# A helical minibinder against dihydrofolate reductase

The target was dihydrofolate reductase from Enterobacterales, the enzyme that reduces dihydrofolate to tetrahydrofolate.

Target sequence: MFMIAAVAKNGAIGKGNQLPWRSKEDLQIFKRMTTGKIVVMGRKTAESLGKPLPDRANVVISRDATRVPVGFSHMRGMSDVAKLSVYSNCEVAIIGGADIYRLALPYANRVYLTHLDIEVPDADTFFPMEEMAAANLIPLETLVVQEETETTPAFKQVVYGDKEWIA

The starting design was a 71-residue minibinder with this sequence: QEEEEEENEDEMRIVRTILEILGIQIAIAIARFAENGPDPDDARDVRRAIRRFLDFLESEEFQEIIRRFQQ

In silico complex, binder last:
Amino acid sequence: MFMIAAVAKNGAIGKGNQLPWRSKEDLQIFKRMTTGKIVVMGRKTAESLGKPLPDRANVVISRDATRVPVGFSHMRGMSDVAKLSVYSNCEVAIIGGADIYRLALPYANRVYLTHLDIEVPDADTFFPMEEMAAANLIPLETLVVQEETETTPAFKQVVYGDKEWIA
Amino acid sequence: QEEEEEENEDEMRIVRTILEILGIQIAIAIARFAENGPDPDDARDVRRAIRRFLDFLESEEFQEIIRRFQQ
Repeated sequence: MFMIAAVAKNGAIGKGNQLPWRSKEDLQIFKRMTTGKIVVMGRKTAESLGKPLPDRANVVISRDATRVPVGFSHMRGMSDVAKLSVYSNCEVAIIGGADIYRLALPYANRVYLTHLDIEVPDADTFFPMEEMAAANLIPLETLVVQEETETTPAFKQVVYGDKEWIA
Repeated sequence: QEEEEEENEDEMRIVRTILEILGIQIAIAIARFAENGPDPDDARDVRRAIRRFLDFLESEEFQEIIRRFQQ
């Protein structure tokens, strides 16, 4: 089970239920890393997508089974997702939002963060950076370095994990 | 009694959802294989998806639930 997110400076991931940036190159990384896998998200993220991501099994975590969008599978909590990960032997990607990232931290083996070189001064939603550090998930490697272009801010993708899991 | 019944219902719900998701993974793998033509990597992905489904059906967790349902 891994987490994947894009963050601005200071850990910002959203403003008014929207992404405050666009990056074609980061979206391509996200697609490459999650295609053919199980993606898990909260209800707000699922509603923001409008329809399930293609070529992936889409799972919504919600306490209320009657609010599951069409085309999504439903689970009640992260403990169910942990069972799914173990029993299926499929790779599970946690794709947000902030509350779901926070719930998933005790279960995640790896966290992939794209650090966008932008500021979002009025951001209202943040990746749980302090909780990730408290869980001993430390930067292991910079996987991608991307210069600013017409289609993206500059960014670095960094994988975080427990250094004992490198072996 | 009520606690045991509720726990059994939760287990059945989780099992149904896992079967649904594994079935979706098989369908995705088959669609990709059919779309791309005879690619060994796509064929391996279909085979792997089916193996995961079968492994779950043979798992102790699934077999335990089937035993309870037959009572």

The site combined helix, strand and loop. On the target, Ile38, Ala57, Val59 and Met75 in the strands and Leu84 and Tyr87 in a helix offered nonpolar surface. Arg76, Asp80 and Lys83 supplied charges at one end, and loops around Gly36 and Asp55 lay at the other. The binder met this surface mainly through its first helix.

All structures here were modeled, so every effect on binding is a prediction and not a measurement. Each mutant was compared with the reference, meaning the best design up to that point, beginning with the starting design.

## The binder's first helix and the target's helical edge

Versus the reference, the mutant carrying Arg13 to Gln was predicted to bind worse. The binder's arginine had lain against the target's Arg76, despite their like charges, and formed a salt bridge with Asp80. The shorter, neutral glutamine made no lasting contact, which probably explained the decline. Arg13 stayed.

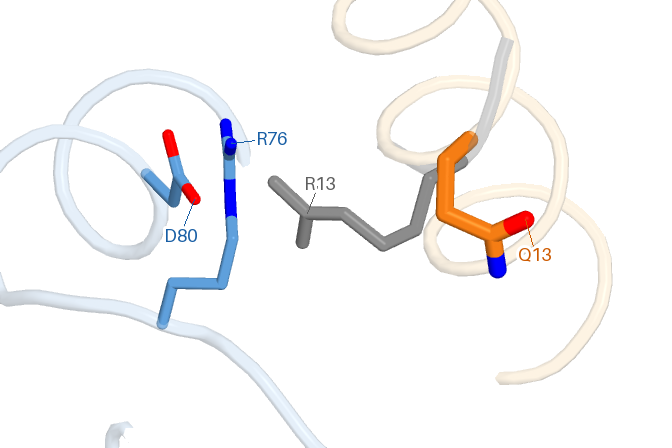
Arg13 to Gln beside the target's Arg76 and Asp80, with the old side chain gray, the new one orange and target residues blue. Here and below, any dashes link polar atoms that lie close in one sampled model; some don't hold up in repeat predictions, and the text doesn't count them.

The next edit changed the binder's Ile18 to Leu, and the computed outcome was a large decline in binding. Both side chains rested on the target's Leu84 and Tyr87, so the contacts did not explain the loss. The two isomers branch at different carbons, and shape may have mattered. The edit was dropped.

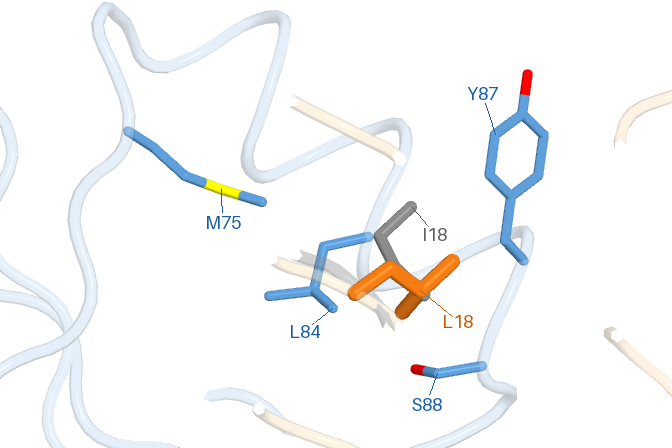
Ile18 to Leu with the target's Met75, Leu84, Tyr87 and Ser88.

Leu22 to Lys in the binder was expected to raise affinity for the target. Leucine had simply leaned on the target's Ser88, whereas lysine hydrogen-bonded to that residue's backbone, where a carbonyl oxygen suits an amino group.

The whole pose also shifted. The binder's Glu6 gained a salt bridge with the target's Arg76 and its Ile14 reached Met75, while its Glu20 lost a hydrogen bond to Ser73 and its Ile21 left Val59 and Ser73. The benefit may therefore have come partly from the new seating. This mutant became the reference.

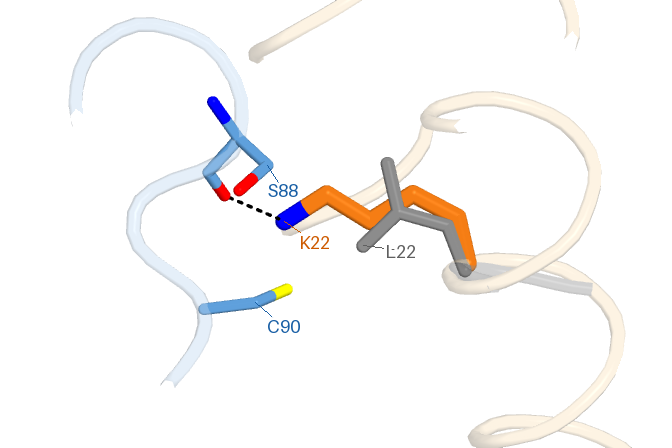
Leu22 to Lys near the target's Ser88 and Cys90, with the old binder laid onto the new pose.

Predicted binding under Asp10 to Ile was improved. The binder's aspartate had formed a salt bridge with the target's Arg76 but also sat near the negative Asp80. Isoleucine packed against both, plausibly removing a repulsion while covering their nonpolar stems. The binder's Glu7 now paired with Arg76 and Lys83, although Glu6 lost Arg76 and Ile14 lost Asp80. Giving up a salt bridge can evidently pay when it comes with a like-charged neighbor. Ile10 was carried forward.

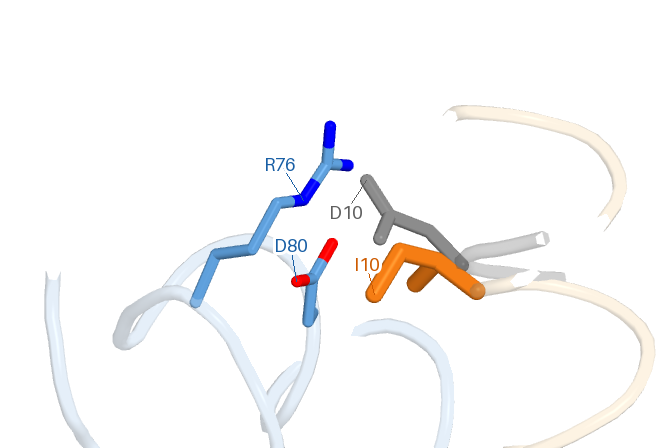
Asp10 to Ile with the target's Arg76 and Asp80.

## The target's strands and adjoining loops

Relative to the reference, a mutant combining Glu7 to Asp, Glu20 to Lys and Ile24 to Leu was modeled as a weaker binder. The shorter Asp7 kept the salt bridge to the target's Arg76 but no longer reached Lys83. Lys20 traded contact with the target's Ala57 for a hydrogen bond to the Gly71 backbone, and Leu24 lay on Asp55 and Arg56 as isoleucine had. The lost bridge was a possible cause, but no edit could be singled out, and none was kept.

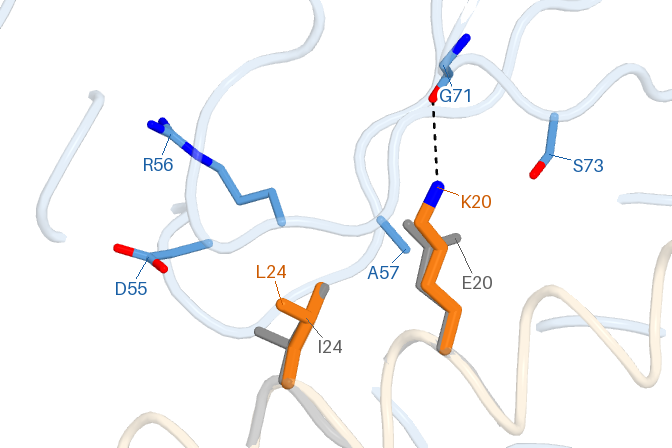
Ile24 to Leu and Glu20 to Lys with the target's Asp55, Arg56, Ala57, Gly71 and Ser73.

The binder next received Thr17 to Ile, Ile28 to Leu and Glu61 to Phe together, and the predicted outcome was an improvement. Thr17 had hydrogen-bonded to the target's Ser73 and touched Leu84. Isoleucine gave up that bond and packed against Val59, Ser73 and Leu84, a sensible match for a largely nonpolar patch. Leu28 kept its predecessor's contact with the target's Asp55, and Phe61, in the third helix, set an aromatic ring against Tyr87 where glutamate had been.

The binder's Arg13 also gained a hydrogen bond to His74 and contact with Met75, and its Glu6 regained Arg76, while its Ile14 lost Lys83. The credit belonged to the set as a whole, and all three edits entered the reference.

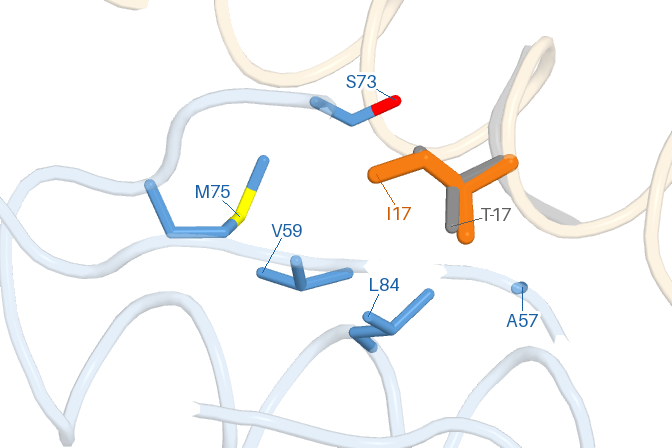
Thr17 to Ile among the target's Ala57, Val59, Ser73, Met75 and Leu84.

Ile21 to Val was expected to leave affinity about intact. The binder's isoleucine had nestled among the target's Gly36, Lys37, Ile38, Arg56, Ala57 and Cys90. Valine, one carbon smaller, retained Lys37, Ile38 and Ala57, and the binder's Ile17 gained contact with Ile38, perhaps compensating. With no clear gain, Ile21 remained.

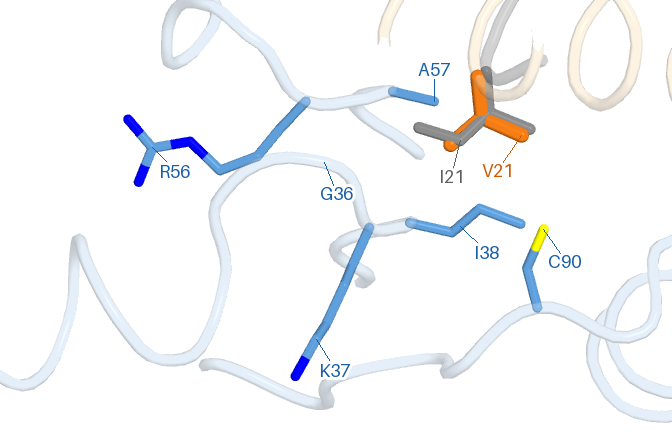
Ile21 to Val among the target's Gly36, Lys37, Ile38, Arg56, Ala57 and Cys90.

Modeled binding under Arg13 to Glu was essentially preserved. The arginine had hydrogen-bonded to the target's His74, including its backbone, and lain along Met75. Glutamate kept only the Met75 contact, and the binder's Glu7 lost its bridge to Arg76. Unlike the earlier glutamine, this replacement came after the pose had shifted and Arg13 had stopped pairing with Asp80, so the position had apparently become less important. The reference was unchanged.

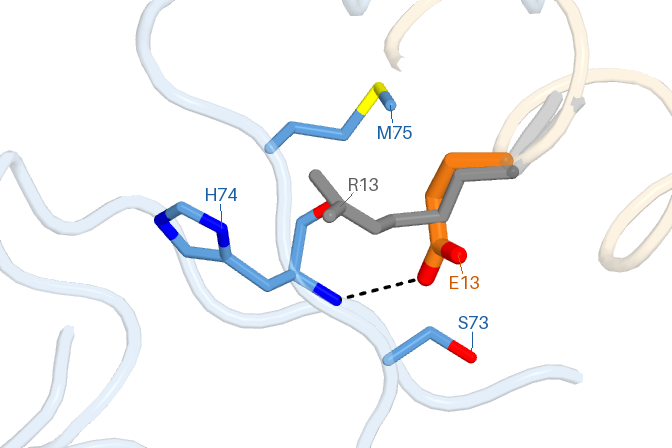
Arg13 to Glu beside the target's Ser73, His74 and Met75.

Against the reference, the Ile21 to Pro mutant was predicted to bind far worse. Where the binder's isoleucine had fitted between the target's Ile38, Ala57 and their neighbors, the mutant could not be placed on the target with any confidence. Proline lacks the amide hydrogen that a helix needs. Since the smaller valine had been tolerated, distortion of the main binding helix was a likelier cause than size. The edit was discarded.

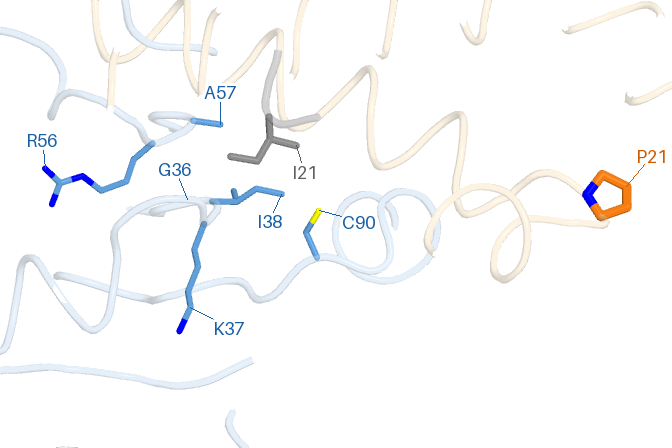
Ile21 to Pro laid onto the earlier design's pose, with the target's Gly36, Lys37, Ile38, Arg56, Ala57 and Cys90.

## The target's Leu84 patch and the binder's other helices

Another mutant combined Ile18 to Thr, Ile21 to Val and Phe53 to Tyr, and the computed outcome was no appreciable change. Thr18 touched only the target's Ser88, giving up Leu84 and Tyr87, while Val21 held Lys37, Ile38, Ala57 and Cys90. Position 53, in the binder's second helix, had no stable target contact with either ring. The binder's Ile14 moved from Met75 toward Lys83 and Tyr87, and its Ile17 reached Ile38, possibly offsetting the smaller side chains. These edits were not adopted.

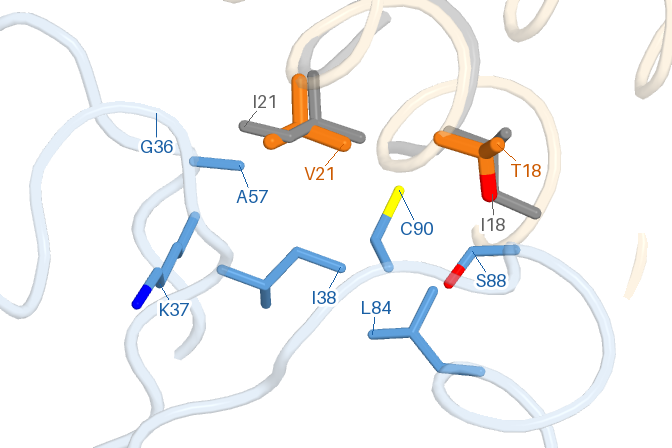
Ile21 to Val and Ile18 to Thr with the target's Gly36, Lys37, Ile38, Ala57, Leu84, Ser88 and Cys90.

Ile18 to Thr alone was expected to leave affinity much as it was. Again threonine kept only the target's Ser88, and the binder's Ile14 picked up Lys83 and Tyr87 while leaving Met75. Threonine branches at the beta carbon, as isoleucine does and leucine does not. This suggested that shape mattered more than hydrophobicity here, although leucine had been tried in an earlier pose. Ile18 was retained.

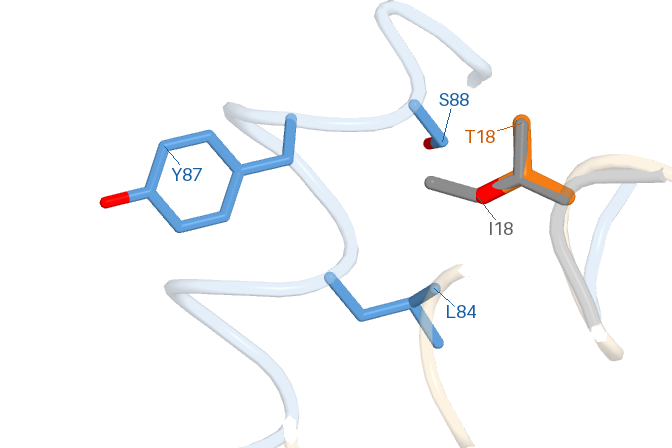
Ile18 to Thr beside the target's Leu84, Tyr87 and Ser88.

Predicted binding under Gln70 to Asn was about the same. This position lay near the end of the binder's third helix, and neither amide engaged the target steadily, so shortening it presumably had little to act on. The reference stood.

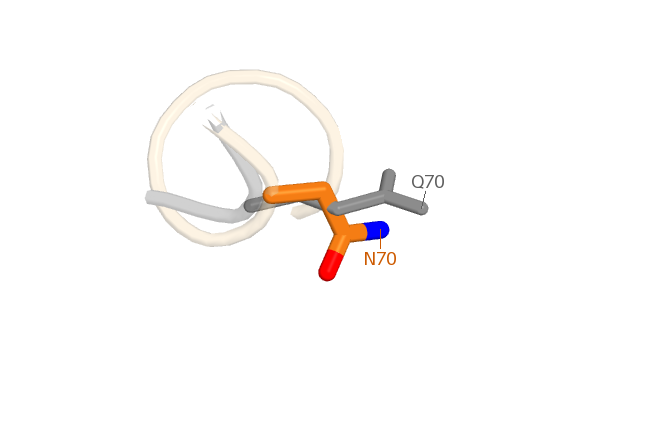
Gln70 to Asn, with no target residue close enough to be drawn.

## The two ends of the binding helix

Versus the reference, a mutant with Ile10 to Tyr, Lys22 to Met and Leu28 to Arg was predicted to bind far worse. Tyr10 kept isoleucine's packing, reached the target's Met75, and hydrogen-bonded to Asp80 and the Arg76 backbone. Met22, however, could only rest on Ser88, without lysine's hydrogen bond, and Arg28 left Asp55 for Thr35 and Gly36.

The binder also lost salt bridges from Glu6 to Arg76 and from Glu7 to Lys83, along with the bond from Arg13 to the His74 backbone. New contacts at one position thus did not guarantee a better interface. Blame could not be assigned to one edit, and all were dropped.

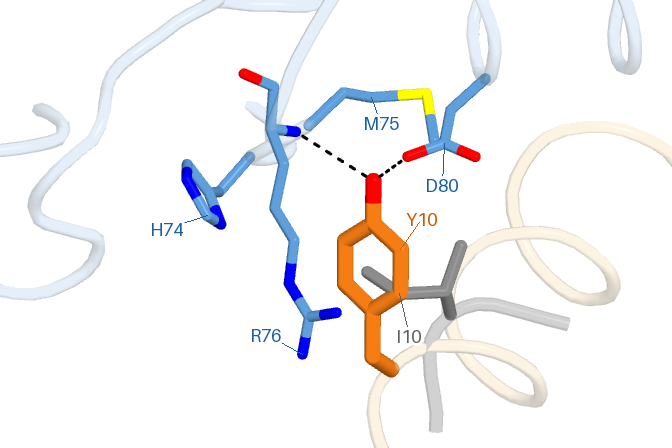
Ile10 to Tyr with the target's His74, Met75, Arg76 and Asp80.

The binder was then given Glu7 to Met, Ile14 to Arg and Leu28 to Ile, and the modeled outcome was a steep decline. Met7 lost glutamate's bridges to the target's Arg76 and Lys83. Arg14 gained a bridge to Asp80, but it put a charge against the nonpolar Met75 and Leu84, close to the positive Lys83. Ile28 still touched Asp55. The binder's Ile10 also left Arg76, and its Arg13 lost its bonds to His74. Both the lost charge and the added one were plausible causes, and the mutant was set aside.

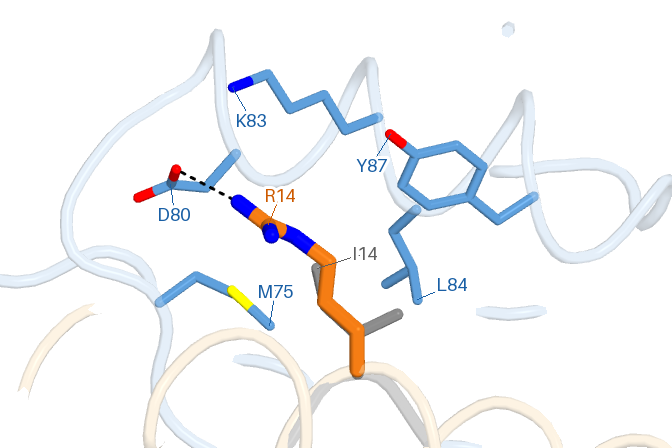
Ile14 to Arg among the target's Met75, Asp80, Lys83, Leu84 and Tyr87.

## Around the target's Ala57, Gly36 and Tyr87

Glu20 to Asp in the binder was expected to leave affinity roughly intact. Glutamate had rested on the target's Ala57, which the shorter aspartate only grazed, suggesting that this contact contributed little. Glu20 stayed.

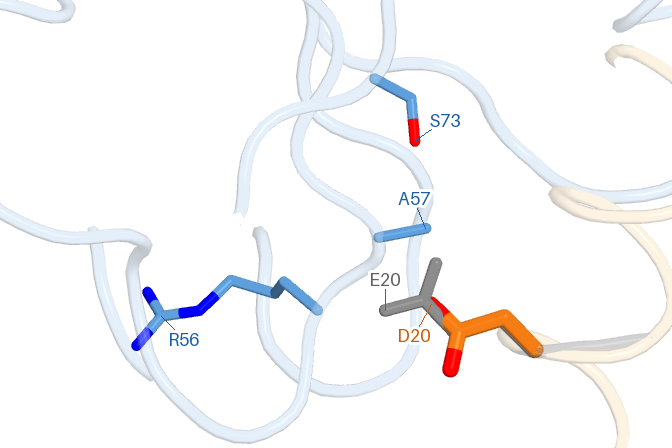
Glu20 to Asp near the target's Arg56, Ala57 and Ser73.

Computed binding under Gln25 to Asn was preserved. Both binder amides lay against the target's Gly36 and hydrogen-bonded to its backbone, so either length apparently served. Gln25 was kept.

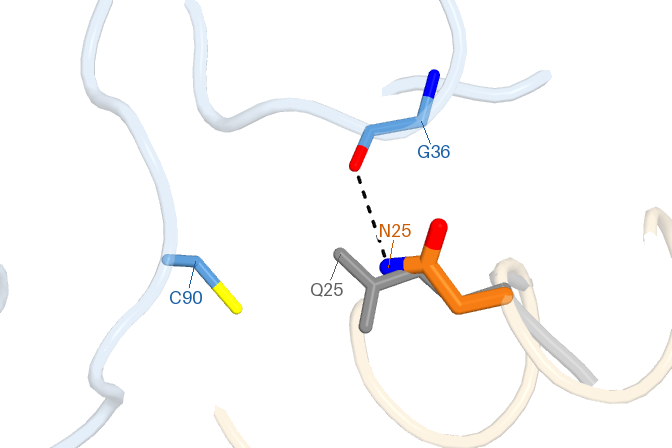
Gln25 to Asn with the target's Gly36 and Cys90.

Compared with the reference, the Glu20 to Gln mutant was predicted to bind about equally well. Glutamine maintained the contact with the target's Ala57, implying that the negative charge was dispensable. The edit was not taken up.

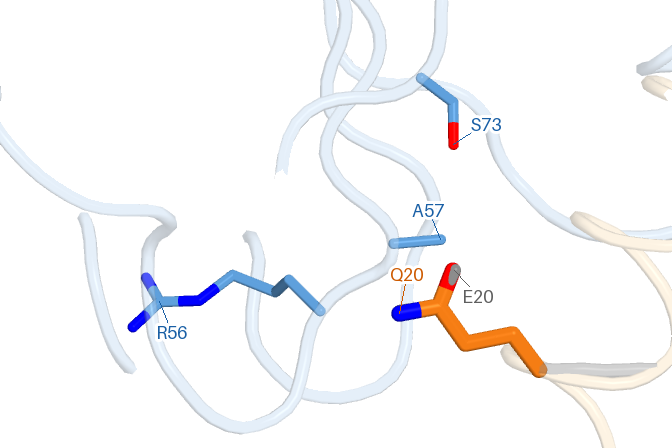
Glu20 to Gln near the target's Arg56, Ala57 and Ser73.

The binder's Phe61 was changed to Trp, and the predicted outcome was no real change. Both rings packed against the target's Tyr87, and the larger one found no additional partner. Phe61 remained.

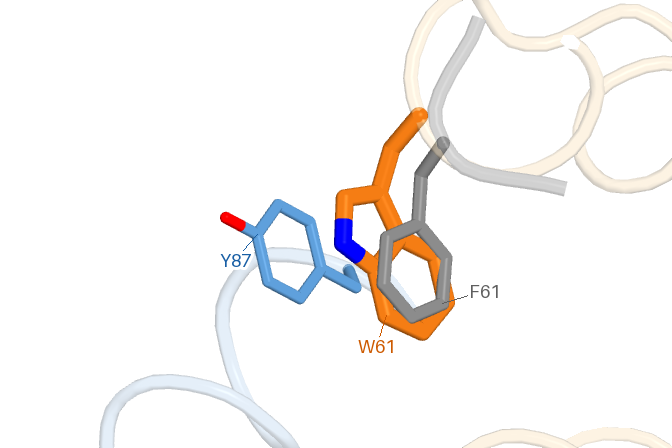
Phe61 to Trp against the target's Tyr87.

Glu20 to Thr was expected to leave affinity largely undisturbed. Threonine made no consistent contact where glutamate had met the target's Ala57, and the binder's Gln25 no longer packed against Gly36. As with aspartate and glutamine, position 20 seemed peripheral, and the reference was retained.

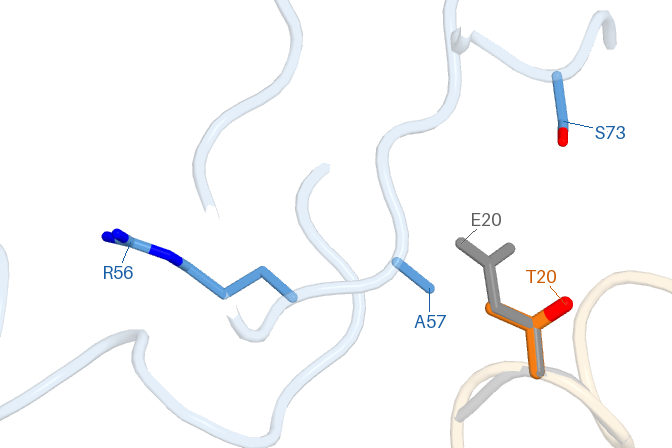
Glu20 to Thr near the target's Arg56, Ala57 and Ser73.

## What this target wants from a binder

The best design carried Asp10 to Ile, Thr17 to Ile, Leu22 to Lys, Ile28 to Leu and Glu61 to Phe. Its interface was modeled with confidence, and it was predicted to bind far better than the starting design.

Final sequence: QEEEEEENEIEMRIVRIILEIKGIQIALAIARFAENGPDPDDARDVRRAIRRFLDFLESEFFQEIIRRFQQ

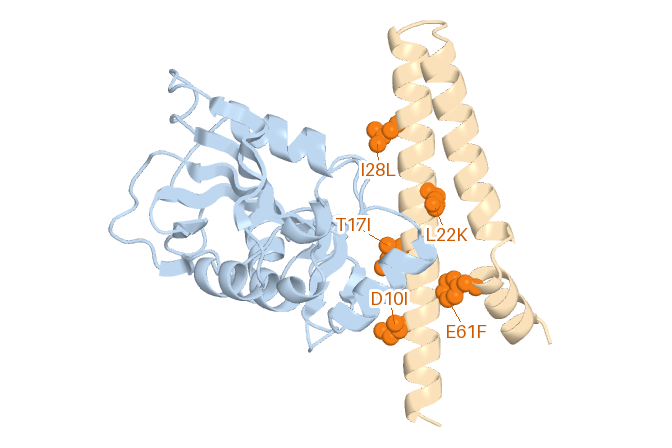
The final complex, with the target pale blue, the binder pale orange and the side chains that differ from the start as orange spheres.

The predictions favored an unbroken helix presenting isoleucines at binder positions 10, 14, 17, 18 and 21 to a surface running from the target's Arg76 across Met75, Leu84 and Val59 to Ile38. Valine served at 21 and threonine at 18. Aliphatic residues at 24 and 28 covered the target's Asp55 loop, and an aromatic ring at 61 met Tyr87.

Around that core, the models favored binder glutamates at 6 and 7 facing the target's Arg76, with Glu7 also reaching Lys83. Lysine at 22 and an amide at 25 bonded to the backbones of the target's Ser88 and Gly36. Binder position 20 accepted several polar residues, and 13 tolerated glutamate in the later pose, although glutamine had hurt in the starting one.

The predictions argued against proline at 21, leucine at 18 and aspartate at 10, next to the target's Asp80. With less certainty, because these edits came in groups, they also argued against arginine at 14 and against giving up the reach or charge of Glu7.